# Designing an antibody Fv against SdhE

The target is FAD assembly factor SdhE from Candidatus Pelagibacteraceae: MDSNRQNLINKIKYRAQYRGTKEMDLFVYKFVNEIVENLNLEELEDLNKLINLGDEELIKISESKDNQNLSKVIIKLREFKEKY

The starting Fv, numbered sequentially along each chain, is: VH: QVQLVQSGAEVKKPGSSVKVSCKASGGSINNFMVSWVRQAPGQGLEWMGWIVAKFDITNYAQKFQGRVIITADESSNTAYMELNSLKSEDTAVYYCAKMLEVTVDDEFNTGDDAFDIWGQGTMVTVSS VL: DIVLTQTPLSLPVSLGDQASISCRSSQSLVDSKGDNDLHWYLQKPGQSPKLLIYKASNRASGVPDRFSGSGSGTDFTLKISRVEAEDLGVYFCSQGYDRAKYTFGAGTKLELK

Here is the predicted structure of the unmutated complex.
């Protein structure tokens, strides 16, 4: 088991619960738990940066139609939002 | 029983900085979230930010972003709040406080986001 | 920001009176489990705040049963059935719904007539 990767996963899961309103945190927590085990370390670092954004910015990203500079985690966030 | 004991009162000049300590006992500082809340004389309570020492995660109220630094030292079981570029309006009692319940698990924590244990407070006076 | 408005700001009482304090939120504080993220504190003169009620209606450990909280959504009430001298001080409501910015009401001073 890669302890560095697992430590980052644990940090991400914790942060997702304590970043904004409880409604938005619930959304982010469910999103993180759906994808986190399928991400490599670089993608986990991208996810950590994404969930550290404020609620307003994260909502904008999740609803954006702008296809420039899309990371894997942003693509997955948009897909998750559509089915949520 | 967790207890929080803060450093003593300080008198500061405008433009300087202050660093208040909050030493925990009866539990590891890695096991709970520590918030800082201040109260100007005769005024209400104002949340400044929190730290989760275990993950070194901080969150600052927008009003204090860029002026406040919240840190923790696991080896001394102590949290710190540093406020820079002090103004007379920063004269207040500064409290550290522990969250009522903070856990890490696989379930979404709907939590009791209340502060159950408070330090005794630290008076910081900013005057020229 | 979630704004909490307390009324009254000052509440003069006689010992033994019933007291009632209101806290109104600018938006609903109901979370996904149906709990109200509204909390009450008492700050006695010269002391730190002390948690009285969490999630609108749950008494914290050691808080006498003369204290009760009620309400939901945006309107909340703290009641003291029989005021005692040790109950005098400033009462604050707070919200725990927005974890990016916890906010407090302005306070209600419970004082002797």
């Amino acid at each position: 088991m890669d302890s560095n990767r697992q430590n980052l996963i644990n940090k991400i899961k914790y942060r997702a619960q304590y970043r904004g309103t409880k409604e938005m945190d619930l959304f982010v927590y469910k999103f993180v738990n759906e994808i986190v085990e399928n991400l490599n370390l670089e993608e986990l670092e991208d996810l950590n940066k994404l969930i550290n954004l404020g609620d307003e910015e994260l909502i904008k990203i999740s609803e954006s139609k702008d296809n420039q500079n899309l990371s894997k985690v942003i693509i997955k966030l948009r897909e998750f939002k559509e089915k949520y | 029983q967790v207890q929080l004991v803060q450093s003593g009162a300080e008198v500061k000049k405008p433009g300087s900085s202050v660093k208040v300590s909050c030493k925990a006992s009866g539990g590891s500082i890695n096991n709970f979230m520590v918030s800082w809340v201040r109260q100007a004389p005769g005024q209400g309570l104002e949340w400044m930010g929190w730290i989760v020492a275990k993950f070194d995660i901080t969150n600052y109220a927008q009003k204090f972003q860029g002026r406040v630094i919240i840190t923790a030292d696991e080896s001394s079981n102590t949290a710190y709040m540093e406020l820079n570029s002090l103004k007379s309006e920063d004269t207040a009692v500064y409290y550290c406080a522990k969250m009522l319940e903070v856990t890490v698990d696989d379930e979404f924590n709907t939590g009791d986001d209340a502060f159950d244990i408070w330090g005794q407070g630290t008076m910081v006076t900013v005057s020229s | 920001d979630i704004v909490l408005t307390q009324t009254p700001l000052s509440l003069p009482v006689s010992l033994g009176d019933q007291a009632s304090i209101s806290c109104r939120s600018s938006q609903s504080l109901v979370d996904s489990k149906g709990d109200n993220d509204l909390h009450w504190y008492l700050q006695k003169p010269g002391q730190s705040p002390k948690l009285l009620i969490y999630k609108a209606s749950n008494r914290a450990s050691g808080v006498p049963d003369r204290f009760s909280g009620s309400g939901s959504g945006t309107d909340f009430t703290l009641k003291i059935s029989r005021v005692e001298a040790e109950d005098l001080g400033v009462y604050f409501c707070s919200q725990g719904y927005d974890r990016a910015k916890y906010t407090f009401g302005a306070g209600t001073k419970l004082e002797l007539k």

All structures and binding effects here are computed predictions, not measurements.

## The CDR3 loops and their neighbours

VH V102 packs against target Y14, which VH T103 only grazes. Is complex formation favoured or disfavoured by VH V102->T with VH T103->I? Neither, in the prediction, so the starting design remains the reference. VH T102 loses the contact and VH I103 takes it up, apparently trading one hydrophobic partner for another.

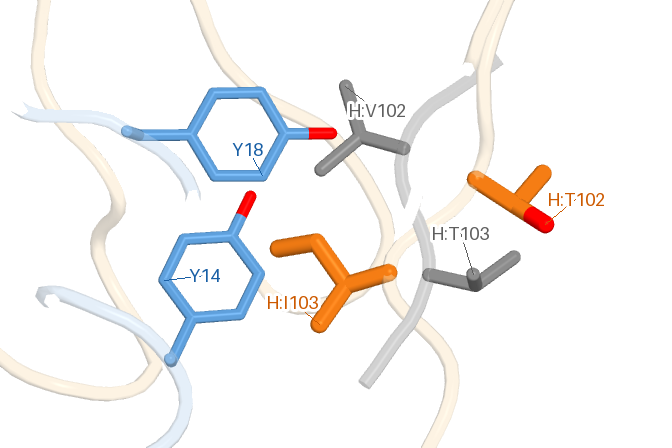
VH V102->T and T103->I beside target Y14 and Y18, with old side chains gray, new ones orange and target residues blue. The close-ups each come from a single predicted structure, whose polar contacts are dashed; the description keeps to bonds found in a majority of the models.

VL D98 touches target T21, while VL R99 hydrogen-bonds to the backbone of target Q17 and G20 and lies against Y18 and K22. Would VL D98->Y with VL R99->L change binding? Yes, it is predicted to be far weaker, with no reliable pose. Leucine cannot replace arginine's side-chain hydrogen bond, though the tyrosine may also contribute.

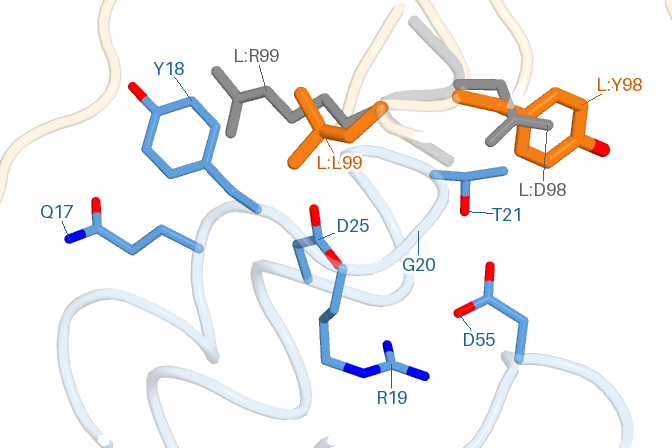
VL R99->L and D98->Y overlaid on the reference pose, near target Q17 to T21 and D25.

VH I57 contacts target K11 and R15; VL Y97 contacts target T21 and K22. Is binding diminished by VH I57->M with VL Y97->W? No, predicted binding is about the same, and the reference stays. The methionine adds target Y14, while the tryptophan shifts its packing from K22 to E23. The backbone hydrogen bond to K22 survives, which may explain the tolerance.

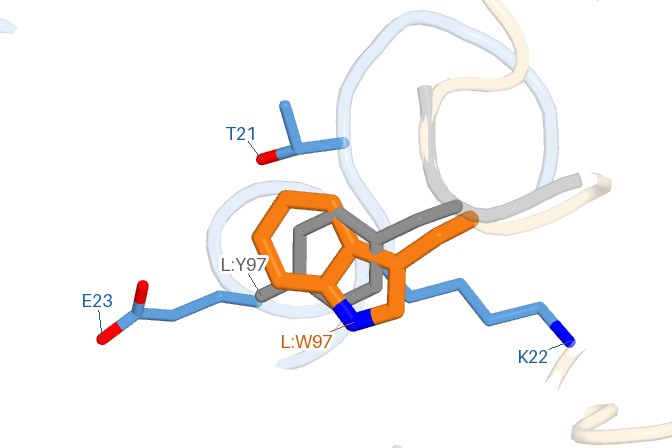
VL Y97->W beside target T21, K22 and E23.

## Around target Y14 and K22

VH M33 rests on target Y18, and VL S32 brushes target L26. Would VH M33->Q with VL S32->P disrupt binding? No, the pair enhances predicted binding and becomes the reference. The glutamine hydrogen-bonds to target Y14, and the proline packs on K22 and L26. Either a partner for the tyrosine or the added nonpolar contact could account for the gain.

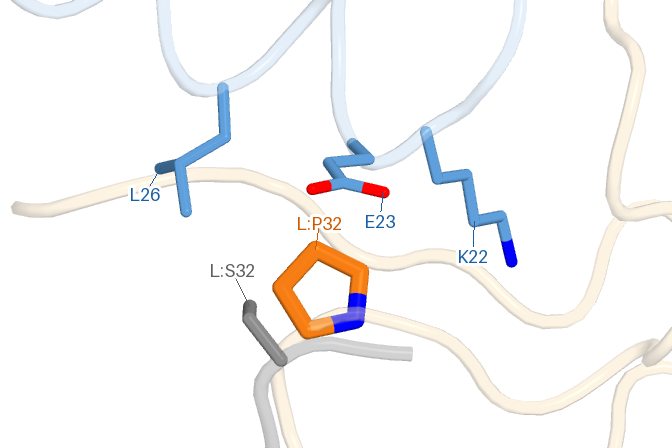
VL S32->P beside target K22, E23 and L26.

VH D113 forms a salt bridge with target K22, and VL R99 holds the target's Q17 to G20 stretch. What does VH D113->Q with VL R99->V do? It severely impairs predicted binding, leaving no dependable pose, and is dropped. Losing a counter-charge for the lysine and arginine's polar reach could both matter.

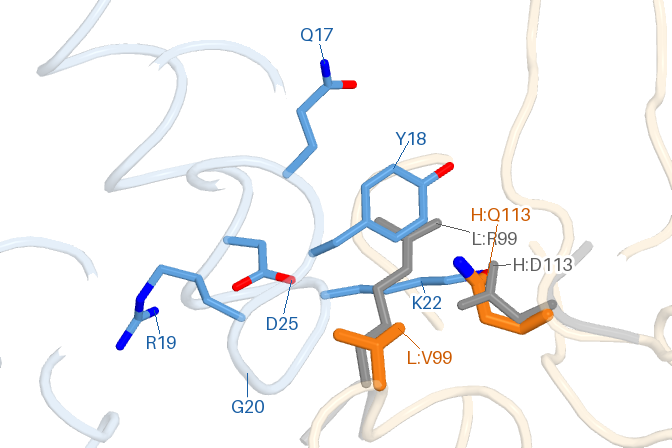
VL R99->V and VH D113->Q overlaid on the reference pose, near target Q17, Y18, G20, K22 and D25.

VH F55 covers target N10 and Y14, and VL D31 now pairs with target K22. Does VH F55->A with VL D31->G help, hurt or make no difference? It hurts badly in the model and is discarded. The alanine reaches only Y14, the glycine makes no lasting contact, and the VH Q33 hydrogen bond disappears. Both sides of the interface probably suffer.

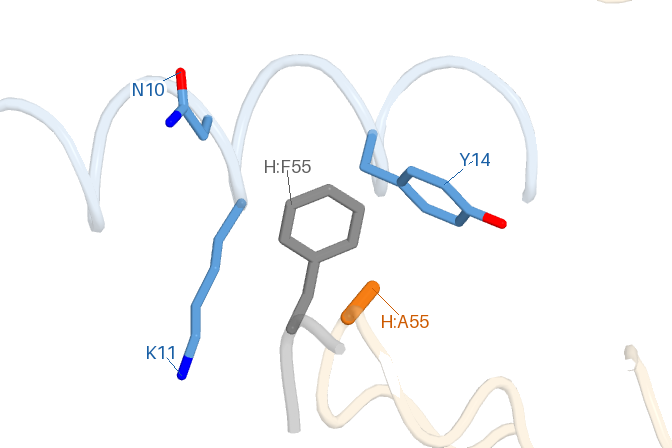
VH F55->A beside target N10, K11 and Y14.

## CDR-H3 and the surrounding loops

VH V52 touches target Y14, while VH F108 sits against target Q17, D25, L26 and Y29. Is complex formation favoured by VH V52->A with VH F108->Y? It is favoured in the prediction, and this variant becomes the reference. The alanine still meets Y14, but the tyrosine only skims L26, and backbone hydrogen bonds to Q17 and Y29 are lost. These contacts do not explain the gain.

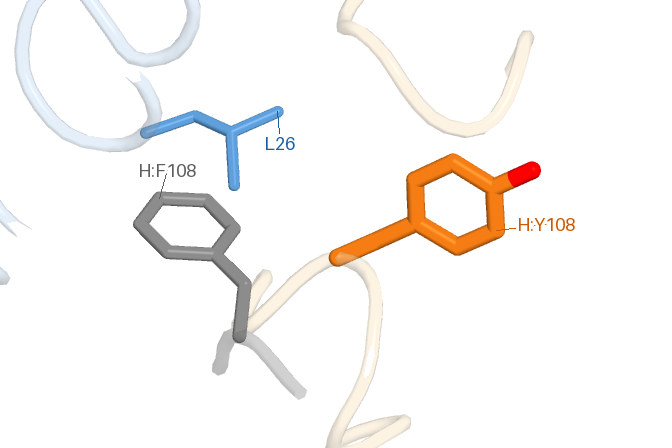
VH F108->Y near target L26, with the old binder overlaid on the new pose.

VH N109 hydrogen-bonds to target Q17; VL K33 has no stable target contact. Would VH N109->P with VL K33->N alter binding? Essentially no change is predicted, so the reference stands. The proline packs on target Q17 and Y29, perhaps offsetting the lost bond, and VL N33 stays uninvolved.

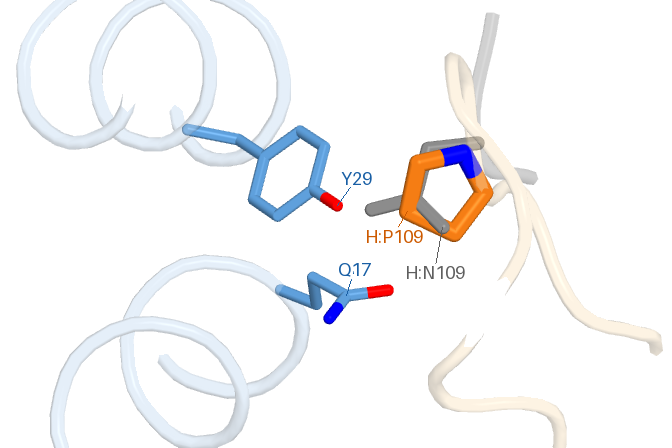
VH N109->P beside target Q17 and Y29.

VH F55 still lies on target N10 and Y14, and VL D31 on target K22. Is binding diminished by VH F55->W with VL D31->T? Yes, predicted binding falls sharply, and the reference is kept. The pose shifts, placing the tryptophan on target E23, M24 and I59, while the threonine loses K22. A larger ring, a missing charge or both may unsettle the original fit.

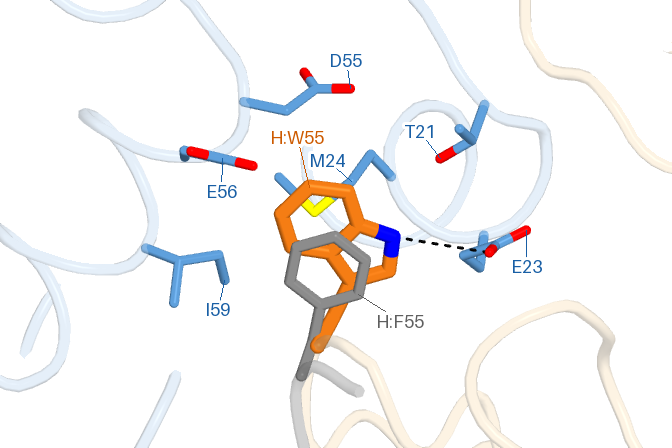
VH F55->W near target E23, M24 and I59, with the old binder overlaid on the new pose.

VH G111 bonds through its backbone to target K22, and VL R99 now also forms a salt bridge with target D25. Would VH G111->D with VL R99->D disrupt binding? Yes, severely: the prediction finds no convincing pose, and neither is kept. Reversing the charge near D25 is a plausible cause, as is crowding where glycine sat.

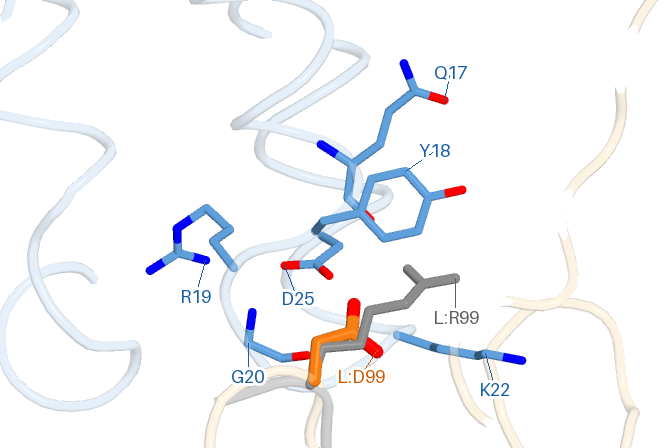
VL R99->D overlaid on the reference pose, near target Q17, Y18, G20, K22 and D25.

VH N109 bonds to target Q17, and VL D37 is another salt-bridge partner of target K22. What does VH N109->P with VL D37->Y do? It impairs predicted binding and is set aside. The proline again meets Q17 and Y29. The tyrosine touches K22 without pairing with its charge, and VL D31 loses its bridge too. Since the proline was tolerated earlier, VL D37->Y is the likelier cause.

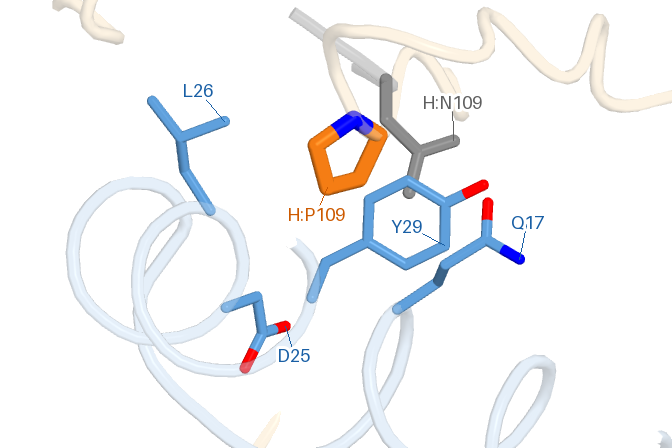
VH N109->P beside target Q17, D25, L26 and Y29.

## The VH loops and CDR-L3

VH I57 packs on target K11 and Y14, whereas VH E101 has no persistent contact. Does VH I57->W with VH E101->W help or hurt? It hurts predicted binding greatly and is not adopted. VH W57 trades target K11 for R15 and N52, and VH W101 finds no partner. The rings may be too bulky, though the contacts do not settle why.

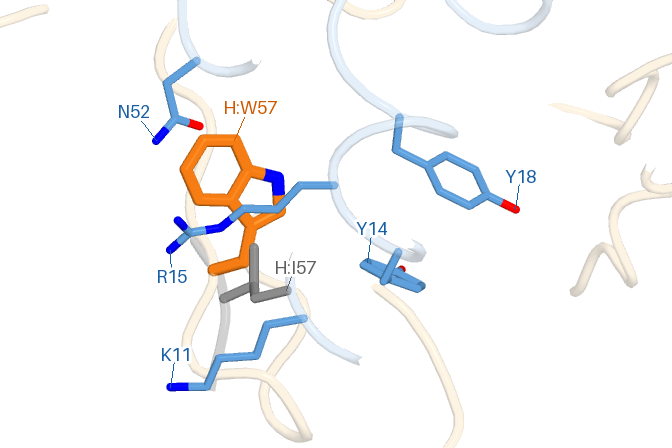
VH I57->W beside target K11, Y14, R15, Y18 and N52.

VH A52 meets target Y14, and VH E107 grazes target L26 and K30. Is complex formation favoured or disfavoured by VH A52->Q with VH E107->L? Neither, by prediction, and the reference holds. The glutamine keeps Y14, and the leucine gains packing and a backbone hydrogen bond with Y29. Both positions appear permissive.

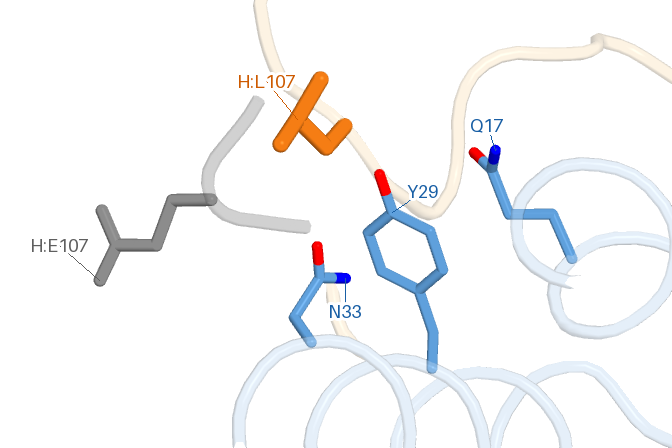
VH E107->L near target Q17, Y29 and N33, with the old binder overlaid on the new pose.

VH Q33 hydrogen-bonds to target Y14 and touches Y18; VH Y108 skims target L26. Would VH Q33->F with VH Y108->F change binding? Yes, it is predicted to weaken, so both are dropped. VH F33 packs on both tyrosines without the hydrogen bond, and VH F108 regains its earlier contacts. The lost polar groups may matter more than the added packing.

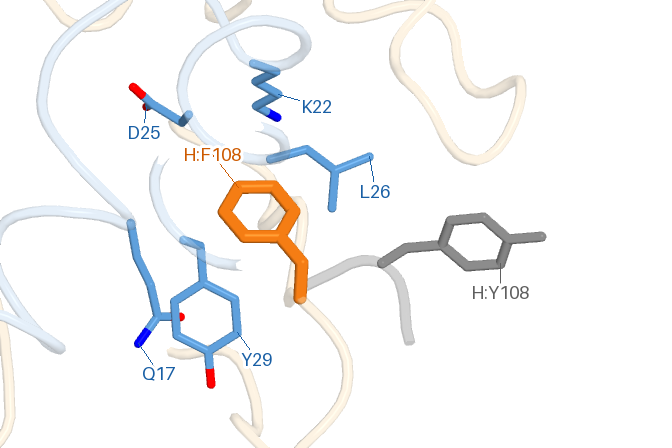
VH Y108->F beside target Q17, K22, D25, L26 and Y29.

VH F55 contacts target N10 and Y14, while VL R99 links target Q17, G20 and D25. Is binding diminished by VH F55->E with VL R99->L? Yes, drastically in the model, with no trustworthy pose, and the reference is unchanged. Removing the aromatic ring or the arginine's polar network could each be responsible.

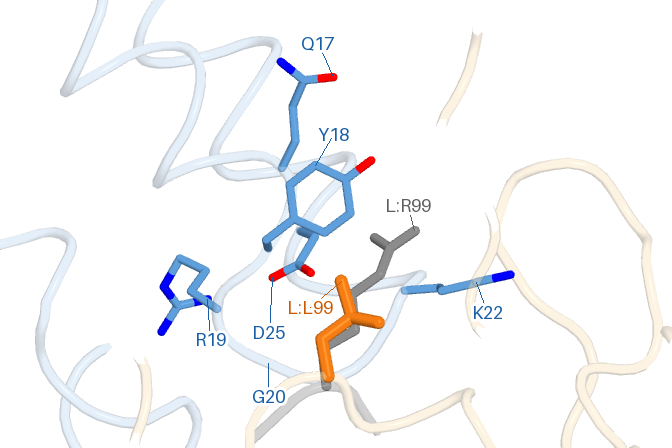
VL R99->L overlaid on the reference pose, near target Q17, Y18, G20, K22 and D25.

Neither VH L100 nor VH E101 holds a steady target contact. Would VH L100->N with VH E101->P disrupt binding? No, it enhances predicted binding and becomes the reference. The asparagine packs on target Y18, and the proline's backbone hydrogen-bonds to Y14. VH Y108 gains target Y29, and the VH G111 backbone bond moves from K22 to Y18, suggesting a better-seated CDR-H3.

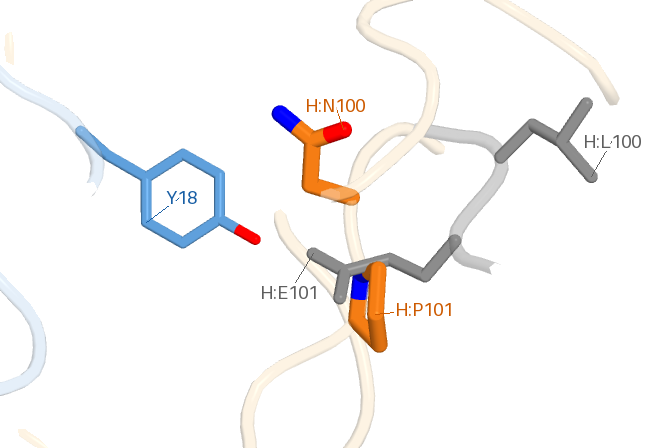
VH E101->P and L100->N near target Y18, with the old binder overlaid on the new pose.

VH T58 only brushes target R15, as VL G96 does target K22. What does VH T58->W with VL G96->Y do? It greatly impairs predicted binding, no credible pose emerges, and the pair is dropped. Large rings replacing small residues may distort the loops.

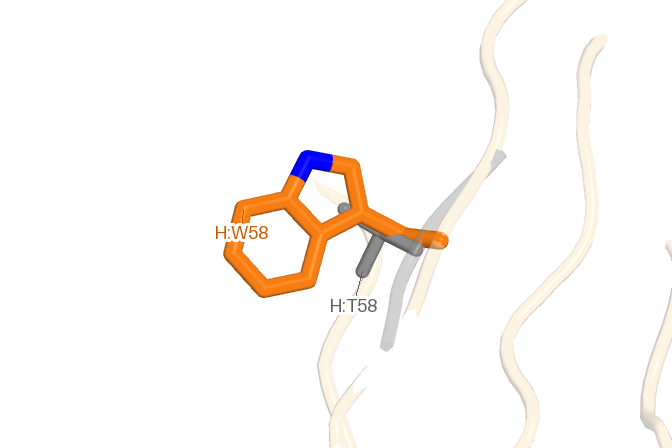
VH T58->W overlaid on the reference pose, with no target residue near enough to be drawn.

## The resulting interface

The best design carries VH M33->Q, V52->A, L100->N, E101->P and F108->Y, plus VL S32->P. It has a confidently modelled interface and is predicted to bind far better than the start.

Its sequence is: VH: QVQLVQSGAEVKKPGSSVKVSCKASGGSINNFQVSWVRQAPGQGLEWMGWIAAKFDITNYAQKFQGRVIITADESSNTAYMELNSLKSEDTAVYYCAKMNPVTVDDEYNTGDDAFDIWGQGTMVTVSS VL: DIVLTQTPLSLPVSLGDQASISCRSSQSLVDPKGDNDLHWYLQKPGQSPKLLIYKASNRASGVPDRFSGSGSGTDFTLKISRVEAEDLGVYFCSQGYDRAKYTFGAGTKLELK

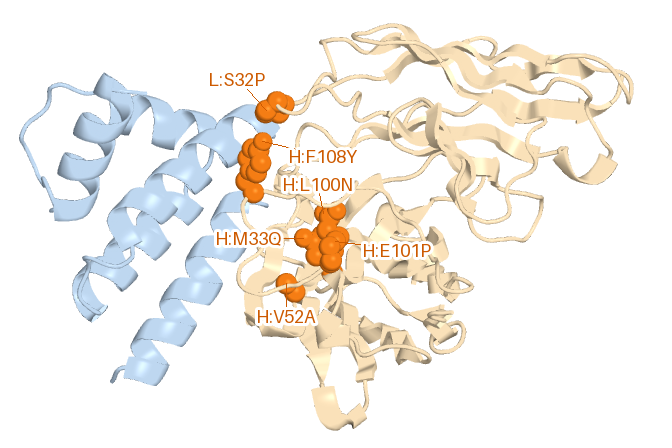
The whole final complex, with the target pale blue, the binder pale orange and changed side chains as orange spheres.

Because substitutions came in pairs, preferences at single positions remain inferences. Around target Y14 and Y18, the predictions favour aromatic VH W50 and F55, a medium-sized hydrophobic residue at VH 57, and hydrogen bonds from VH Q33 and the CDR-H3 backbone, with VH N100 and P101 in that loop. Target K22 is best served by acidic side chains at VL 31, VL 37 and VH 113. Target L26 suits VL P32 and VH Y108.

The predictions also favour keeping VL R99 against the target's Q17 to G20 backbone and D25. Every variant replacing it, or VH F55, fares far worse. They argue against removing the acids around K22, and against the bulky aromatic pairs at VH 57 and 101 or VH 58 and VL 96. Extra contacts alone do not reliably improve predicted binding.